Scientist: How does a small helical protein grip a surface where greasy methionines and an aromatic ring lie among charged side chains? That is the problem on this E2 ubiquitin-conjugating enzyme.

The target is: MVVHSCNPRTADPGICPTSDPAKAMSTPARRRLMRDFKRLQEDPPAGVSGAPSENNIMVWNAVIFGPEGTPFEDGTFKLTIEFTEEYPNKPPTVRFVSKMFHPNVYADGSICLDILQNRWSPTYDVSSILTSIQSLLDEPNPNSPANSQAAQLYQENKREYEKRVSAIVEQSWRDC

The starting minibinder, 74 residues long, is: SSIERTMRFARLLLRMAERQQRILRAQGGGTRAAREAVRQWARDALDFVEGEPELRLRPDFYRDVRRRLREVIQ

Modelled complex:
Amino acid sequence: MVVHSCNPRTADPGICPTSDPAKAMSTPARRRLMRDFKRLQEDPPAGVSGAPSENNIMVWNAVIFGPEGTPFEDGTFKLTIEFTEEYPNKPPTVRFVSKMFHPNVYADGSICLDILQNRWSPTYDVSSILTSIQSLLDEPNPNSPANSQAAQLYQENKREYEKRVSAIVEQSWRDC
Amino acid sequence: SSIERTMRFARLLLRMAERQQRILRAQGGGTRAAREAVRQWARDALDFVEGEPELRLRPDFYRDVRRRLREVIQ
């Protein structure tokens, strides 16, 4: 007879493809996230941490400490990482929660970084994602500006750039 | 601390298993496939917990989480 599409969020109870939540529970993405957490605990990279949110293994909270010898030094920057069931075949969405001033970070905290986009590999895990973002803090990519003011200052007025970065470093200590 | 983060992760895995088991019970037990998926999740969670040696430093927590996961596996 009739096959109807439905919106799972506001689904029509008629003829709707049903997703059994219990079947979706043991997915490859979720099993991979168990392994990613285990690696973070057993082989913690310097200056980064991450763990799932209290109620959702598919949403993580992370912290990146600004690397020594960089304008971001001593900063304590909070991020969220949102996974889909296509992880690790597709990258997660990573966003700074802490206020940020960086050429490759948008005003909403999203990040312009190639490994989170077209250079993603399923071999990357949460540890490598966080360390790559930490490295980006020290090595902005001038060819992918997400914050034009930060990119301009980085290239043309390093003293003012570093002053602005110092302000957000200090703010990171007070963010709740 | 590392052990506190690991304990919170283990609690999350357990909470997910127990929540889905409660949902299935409210639906008259669910399908066979749904019950097996919940059991498999609980087995994966139990494997994680048993593979974390630092959790044995909290023996009451360690025993409780394992017992509850085994109840879901049944």

Colleague: It has to cover nonpolar atoms without stranding charges. Its first two helices face a target helix bearing R30, M34, F37, K38 and Q41, and a strand and loop running from G50 to I57. All structures and binding outcomes here are computed estimates, not measurements.

Scientist: Each round is compared with the baseline, the best design so far. What does M16E do?

Colleague: It is less likely to bind, by the model. M16, in the first helix, lies against the target's M25 and I57. With glutamate there is no reliable pose, so a cost from trading nonpolar contact for charge is only a guess.

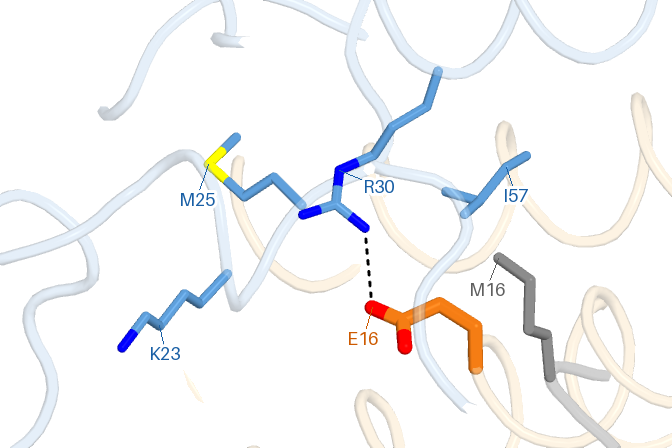
M16E near target M25, R30 and I57, with the old side chain gray, the new one orange and target residues blue. These views use one predicted model apiece and draw its polar contacts as dashes; only those that persist from model to model count as bonds in the text.

Scientist: And T6L, early in that helix?

Colleague: It is far superior by the score and becomes the baseline. Threonine hydrogen-bonds to the target's Q41, whereas leucine packs against it. The binder's R5 also gains contact with target F37 and the G50 backbone, and its F48 with K38. Leucine, which suits helices well, may seat this end more snugly.

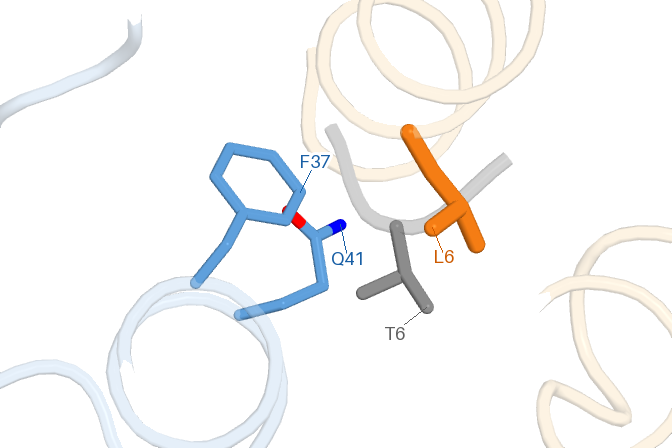
T6L with target F37 and Q41.

Scientist: What about Q20D, further along?

Colleague: The model finds it more likely to bind, so it is carried forward. Both side chains rest on the target's M25, and binder L12 now reaches target N56. An acid might suit the nearby target R30, but no salt bridge appears at this stage.

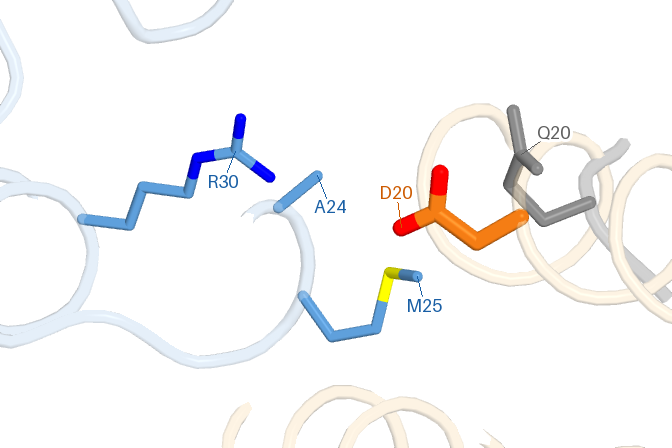
Q20D with target A24, M25 and R30.

Scientist: How does R5N fare?

Colleague: It is inferior by the score. In the first helix, arginine lies along the target's F37 and hydrogen-bonds to Q41 and the G50 backbone. Asparagine only grazes F37 and Q41, probably because it is too short.

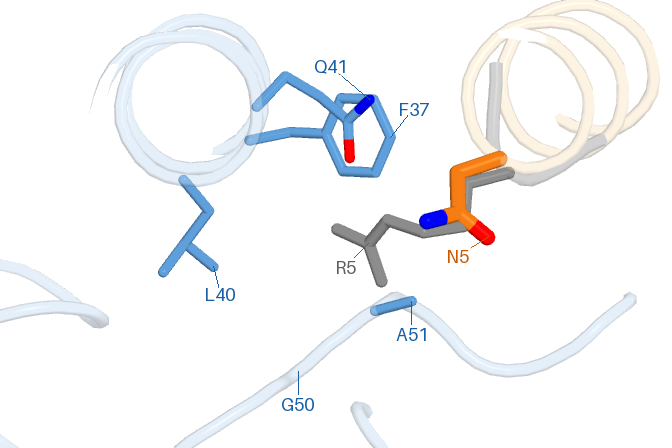
R5N with target F37, Q41 and G50.

Scientist: And A26R, late in the first helix?

Colleague: By the model, that is less likely to bind. Neither residue has a lasting target contact. Elsewhere, binder A37 leaves target A22 and binder D44 loses its hydrogen bond to S26, so the effect may be indirect.

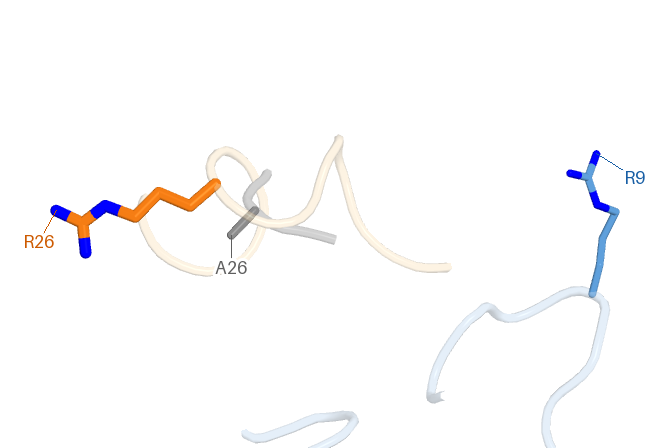
A26R with target R9.

Scientist: What happens with F9M?

Colleague: It is about level by the score, and the baseline keeps F9. This first-helix ring sits among the target's M34, F37, P52 and I57. Methionine retains all but I57, which the binder's W41 picks up, while the salt bridge from binder E52 to target K38 disappears. A flexible nonpolar chain seems an adequate substitute.

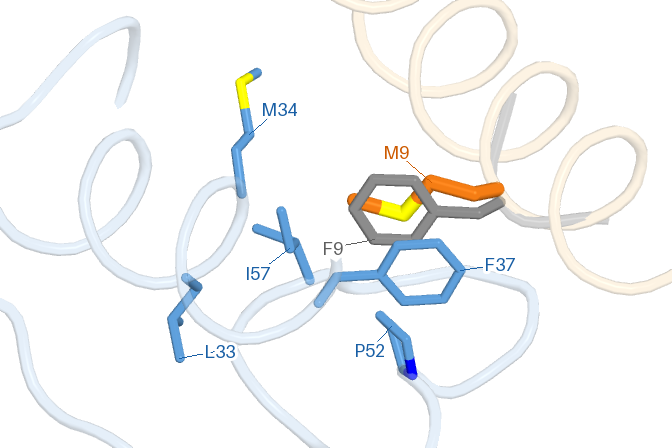
F9M with target M34, F37, P52 and I57.

Scientist: What about M16E+A34E?

Colleague: The pair is about as likely to bind as the baseline, by the model, and is not kept. E16 preserves methionine's contact with target I57, hydrogen-bonds to its backbone and forms a salt bridge with R30. In the second helix, E34 gives up alanine's contacts with target P21 and A22. Gains and losses may cancel, and glutamate at 16 is evidently tolerable in some settings.

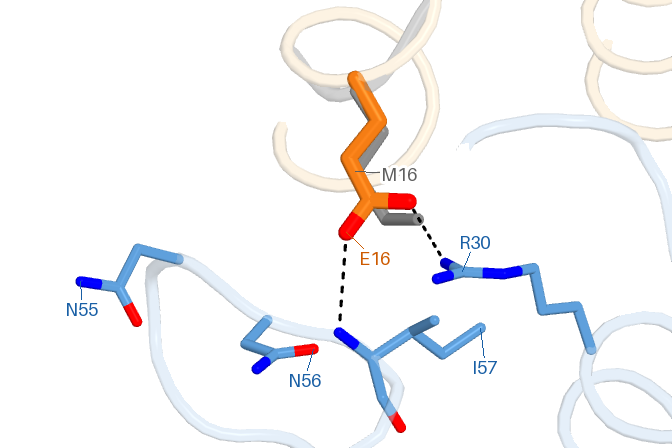
M16E with target R30, N56 and I57.

Scientist: And L13I+A34E?

Colleague: That is superior by the score, and both changes enter the baseline. In the first helix, L13 packs against the target's M34, while I13 merely brushes M34 and I57. E34 again leaves target P21 and A22, and the binder's L12, A37 and D44 lose contacts too. These losses don't explain the gain, and neither change can be credited alone.

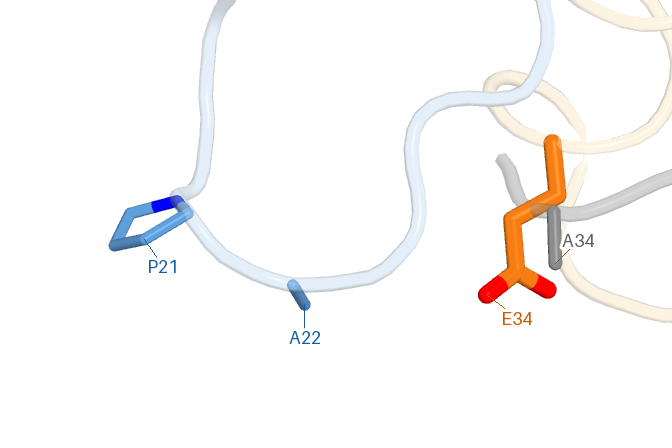
A34E with target P21 and A22.

Scientist: Where does D20Q+E52D land?

Colleague: It is far less likely to bind, by the model. In this baseline D20 does form a salt bridge with the target's R30, and glutamine keeps only the M25 contact. In the loop after the second helix, E52 pairs with target K38, despite the like charge of E42 nearby, but the shorter aspartate makes no stable contact. Binder R5 also lets go of target G50. The lost charge pairs are plausible causes, though their shares are unclear.

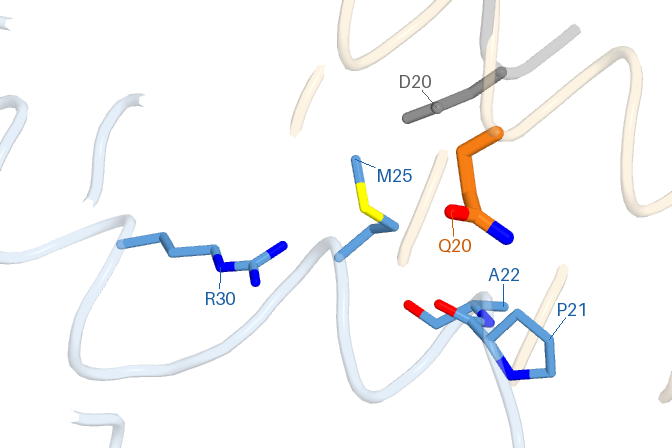
D20Q with target M25 and R30.

Scientist: How about W41H+A45S, both in the second helix?

Colleague: The score rates it superior, and the pair joins the baseline. Tryptophan spreads over the target's S26, R30 and M34, whereas histidine packs against R30 and hydrogen-bonds to it. Position 45 only skims target M34 either way. The binder's L12, I13 and Q40 gain contact with N56, M34 and T27, respectively. A smaller polar ring may let the helices settle closer, but serine's part is not separated.

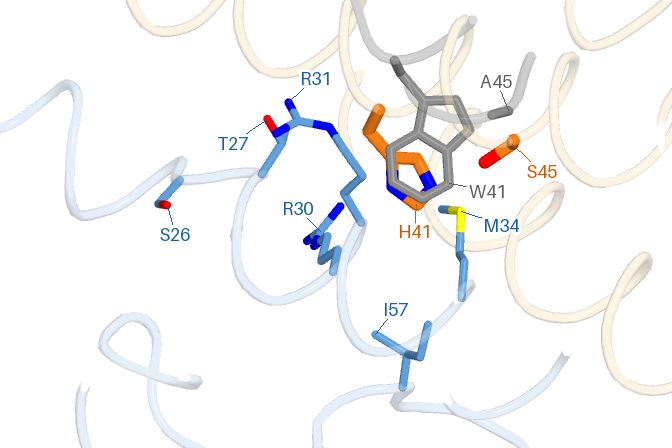
W41H+A45S with target T27, R30 and M34.

Scientist: What does R5H+L12I give?

Colleague: A design far inferior by the score. Histidine lacks arginine's hydrogen bonds and hardly reaches target F37 or Q41. Isoleucine at 12, in the first helix, keeps target P52 and I57 but trades N55 and N56 for E54. Binder S2 and L6 lose Q41, and F48 loses K38. That resembles a loosening at the start of the helix, although either change could contribute.

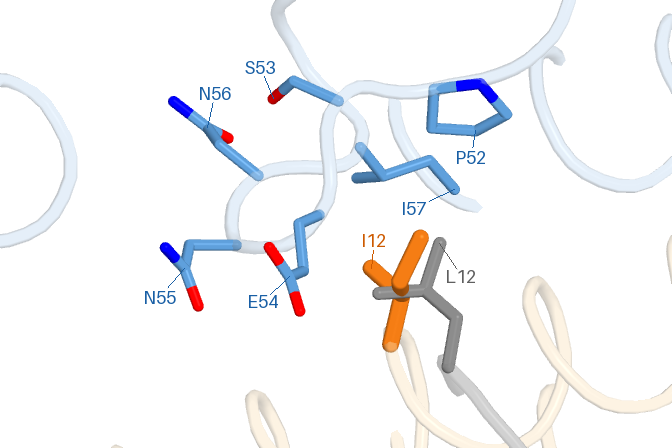
L12I with target P52, E54, N55, N56 and I57.

Scientist: And L12A+A37G?

Colleague: The model makes it less likely to bind. Alanine only glances off the target loop that leucine fills, and glycine in the second helix all but loses target M25. Binder R15 gains a salt bridge with E54 and a hydrogen bond to N55, apparently too little to offset thinner packing. Glycine may also destabilize the helix.

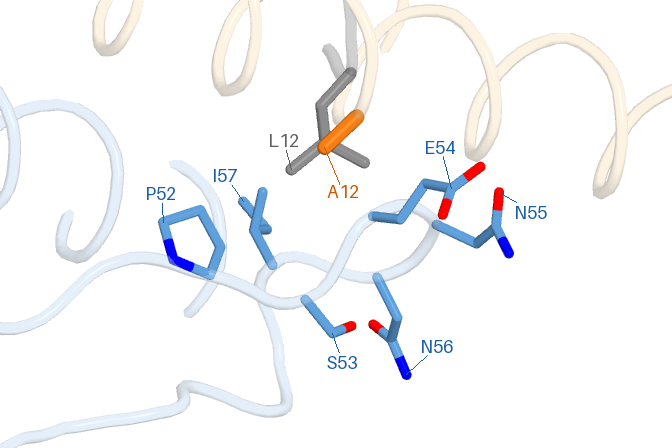
L12A with target P52 and the loop from S53 to I57.

Scientist: What about L6R+F48L?

Colleague: By the score it is far inferior. In the baseline, L6 leans on target Q41, and F48, in the second helix, covers M34, F37 and K38. The variant has no dependable pose. Adding charge and removing a broad ring could each disrupt this end of the interface.

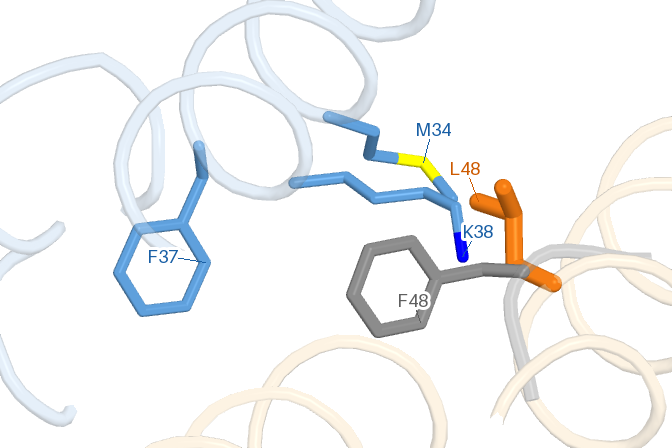
F48L with target M34, F37 and K38.

Scientist: How does F9L+D20A do?

Colleague: It is much less likely to bind, by the model. The changes remove the ring lying among the target's nonpolar residues and the acid paired with its R30, and no trustworthy pose emerges. Since methionine is tolerated at 9, losing the ring need not be the cause.

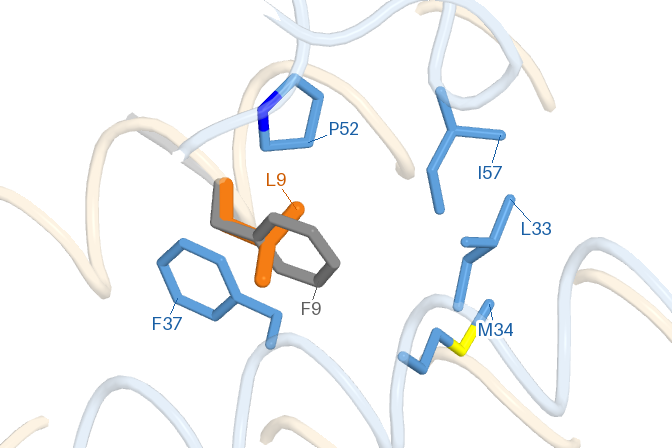
F9L laid onto the earlier design's pose, with target M34, F37, P52 and I57.

Scientist: And D20Q by itself?

Colleague: That is far inferior by the score. Glutamine cannot replace the salt bridge to target R30, and the model settles on no convincing pose. This isolates position 20 and suggests that its charge matters, which could also account for much of the decline in both pairs that remove it.

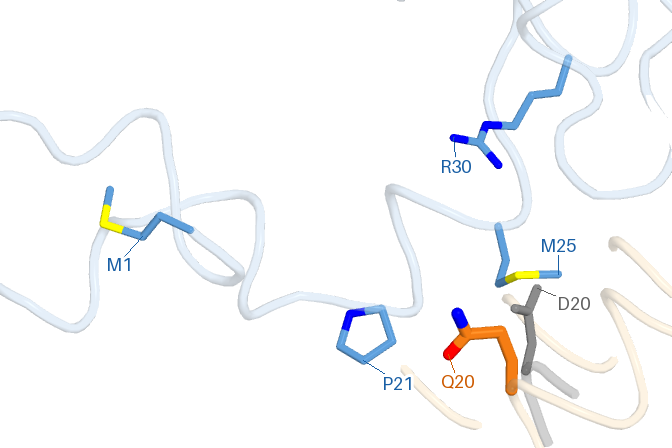
D20Q with target P21, M25 and R30.

Scientist: What happens with R5T?

Colleague: By the model, it is far less likely to bind. Threonine still packs against target F37 but lacks the hydrogen bonds to Q41 and G50. Binder S2, L12 and F48 lose contacts as well. Taken with asparagine and histidine, this suggests the position needs arginine's reach and polar tip.

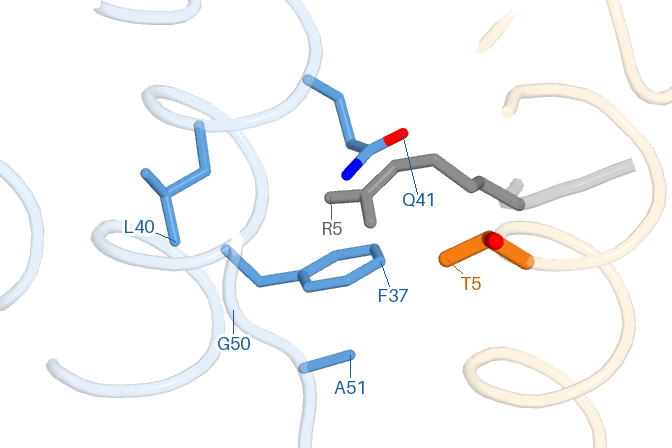
R5T with target F37, Q41 and G50.

Scientist: And R19L?

Colleague: The score puts it far below the baseline, an inferior design. From the first helix, arginine hydrogen-bonds to the backbone of target N55. Leucine holds no consistent contact, and the binder adopts a different pose, so that bond may help fix its orientation.

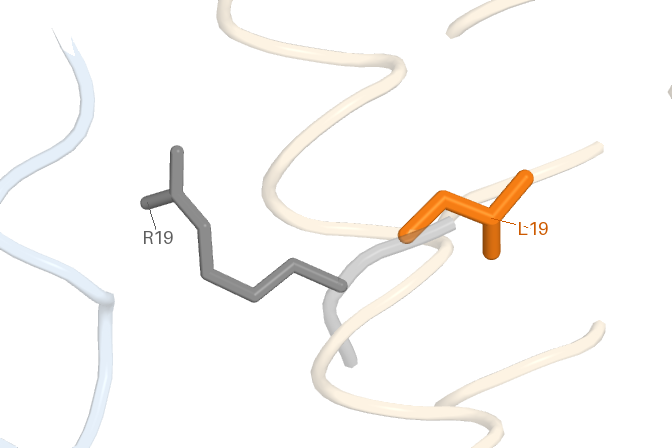
R19L, with the old binder laid onto the new pose and no target residue close enough to draw.

Scientist: Which design comes out best overall?

Colleague: The one carrying T6L+L13I+Q20D+A34E+W41H+A45S. It is far superior to the start by the score, with a confidently predicted interface.

Its sequence is: SSIERLMRFARLILRMAERDQRILRAQGGGTRAEREAVRQHARDSLDFVEGEPELRLRPDFYRDVRRRLREVIQ

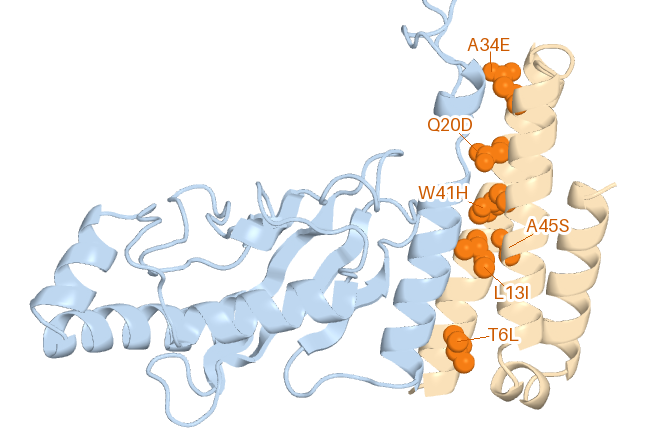
The whole final complex, with the target pale blue, the binder pale orange and side chains that differ from the start as orange spheres.

Scientist: So what does this target want from a binder?

Colleague: The predictions favor a nonpolar center with well-placed polar anchors around it. The center uses leucine at binder position 6 against target Q41, phenylalanine or methionine at 9 against M34, F37 and P52, leucine at 12 along the loop, and phenylalanine at 48 over M34, F37 and K38. The evidence for 12 and 48 comes only from paired changes.

The best-supported anchors are binder R5, reaching target Q41 and the G50 backbone, R19, reaching the N55 backbone, and D20, pairing with R30. The favored design also has H41 against target R30, and the acids D44 and E52 facing R31 and K38, though their separate contributions are unknown.

The predictions argue against shortening the arginines, neutralizing D20, placing arginine at 26, or trimming the side chains that pack against the target.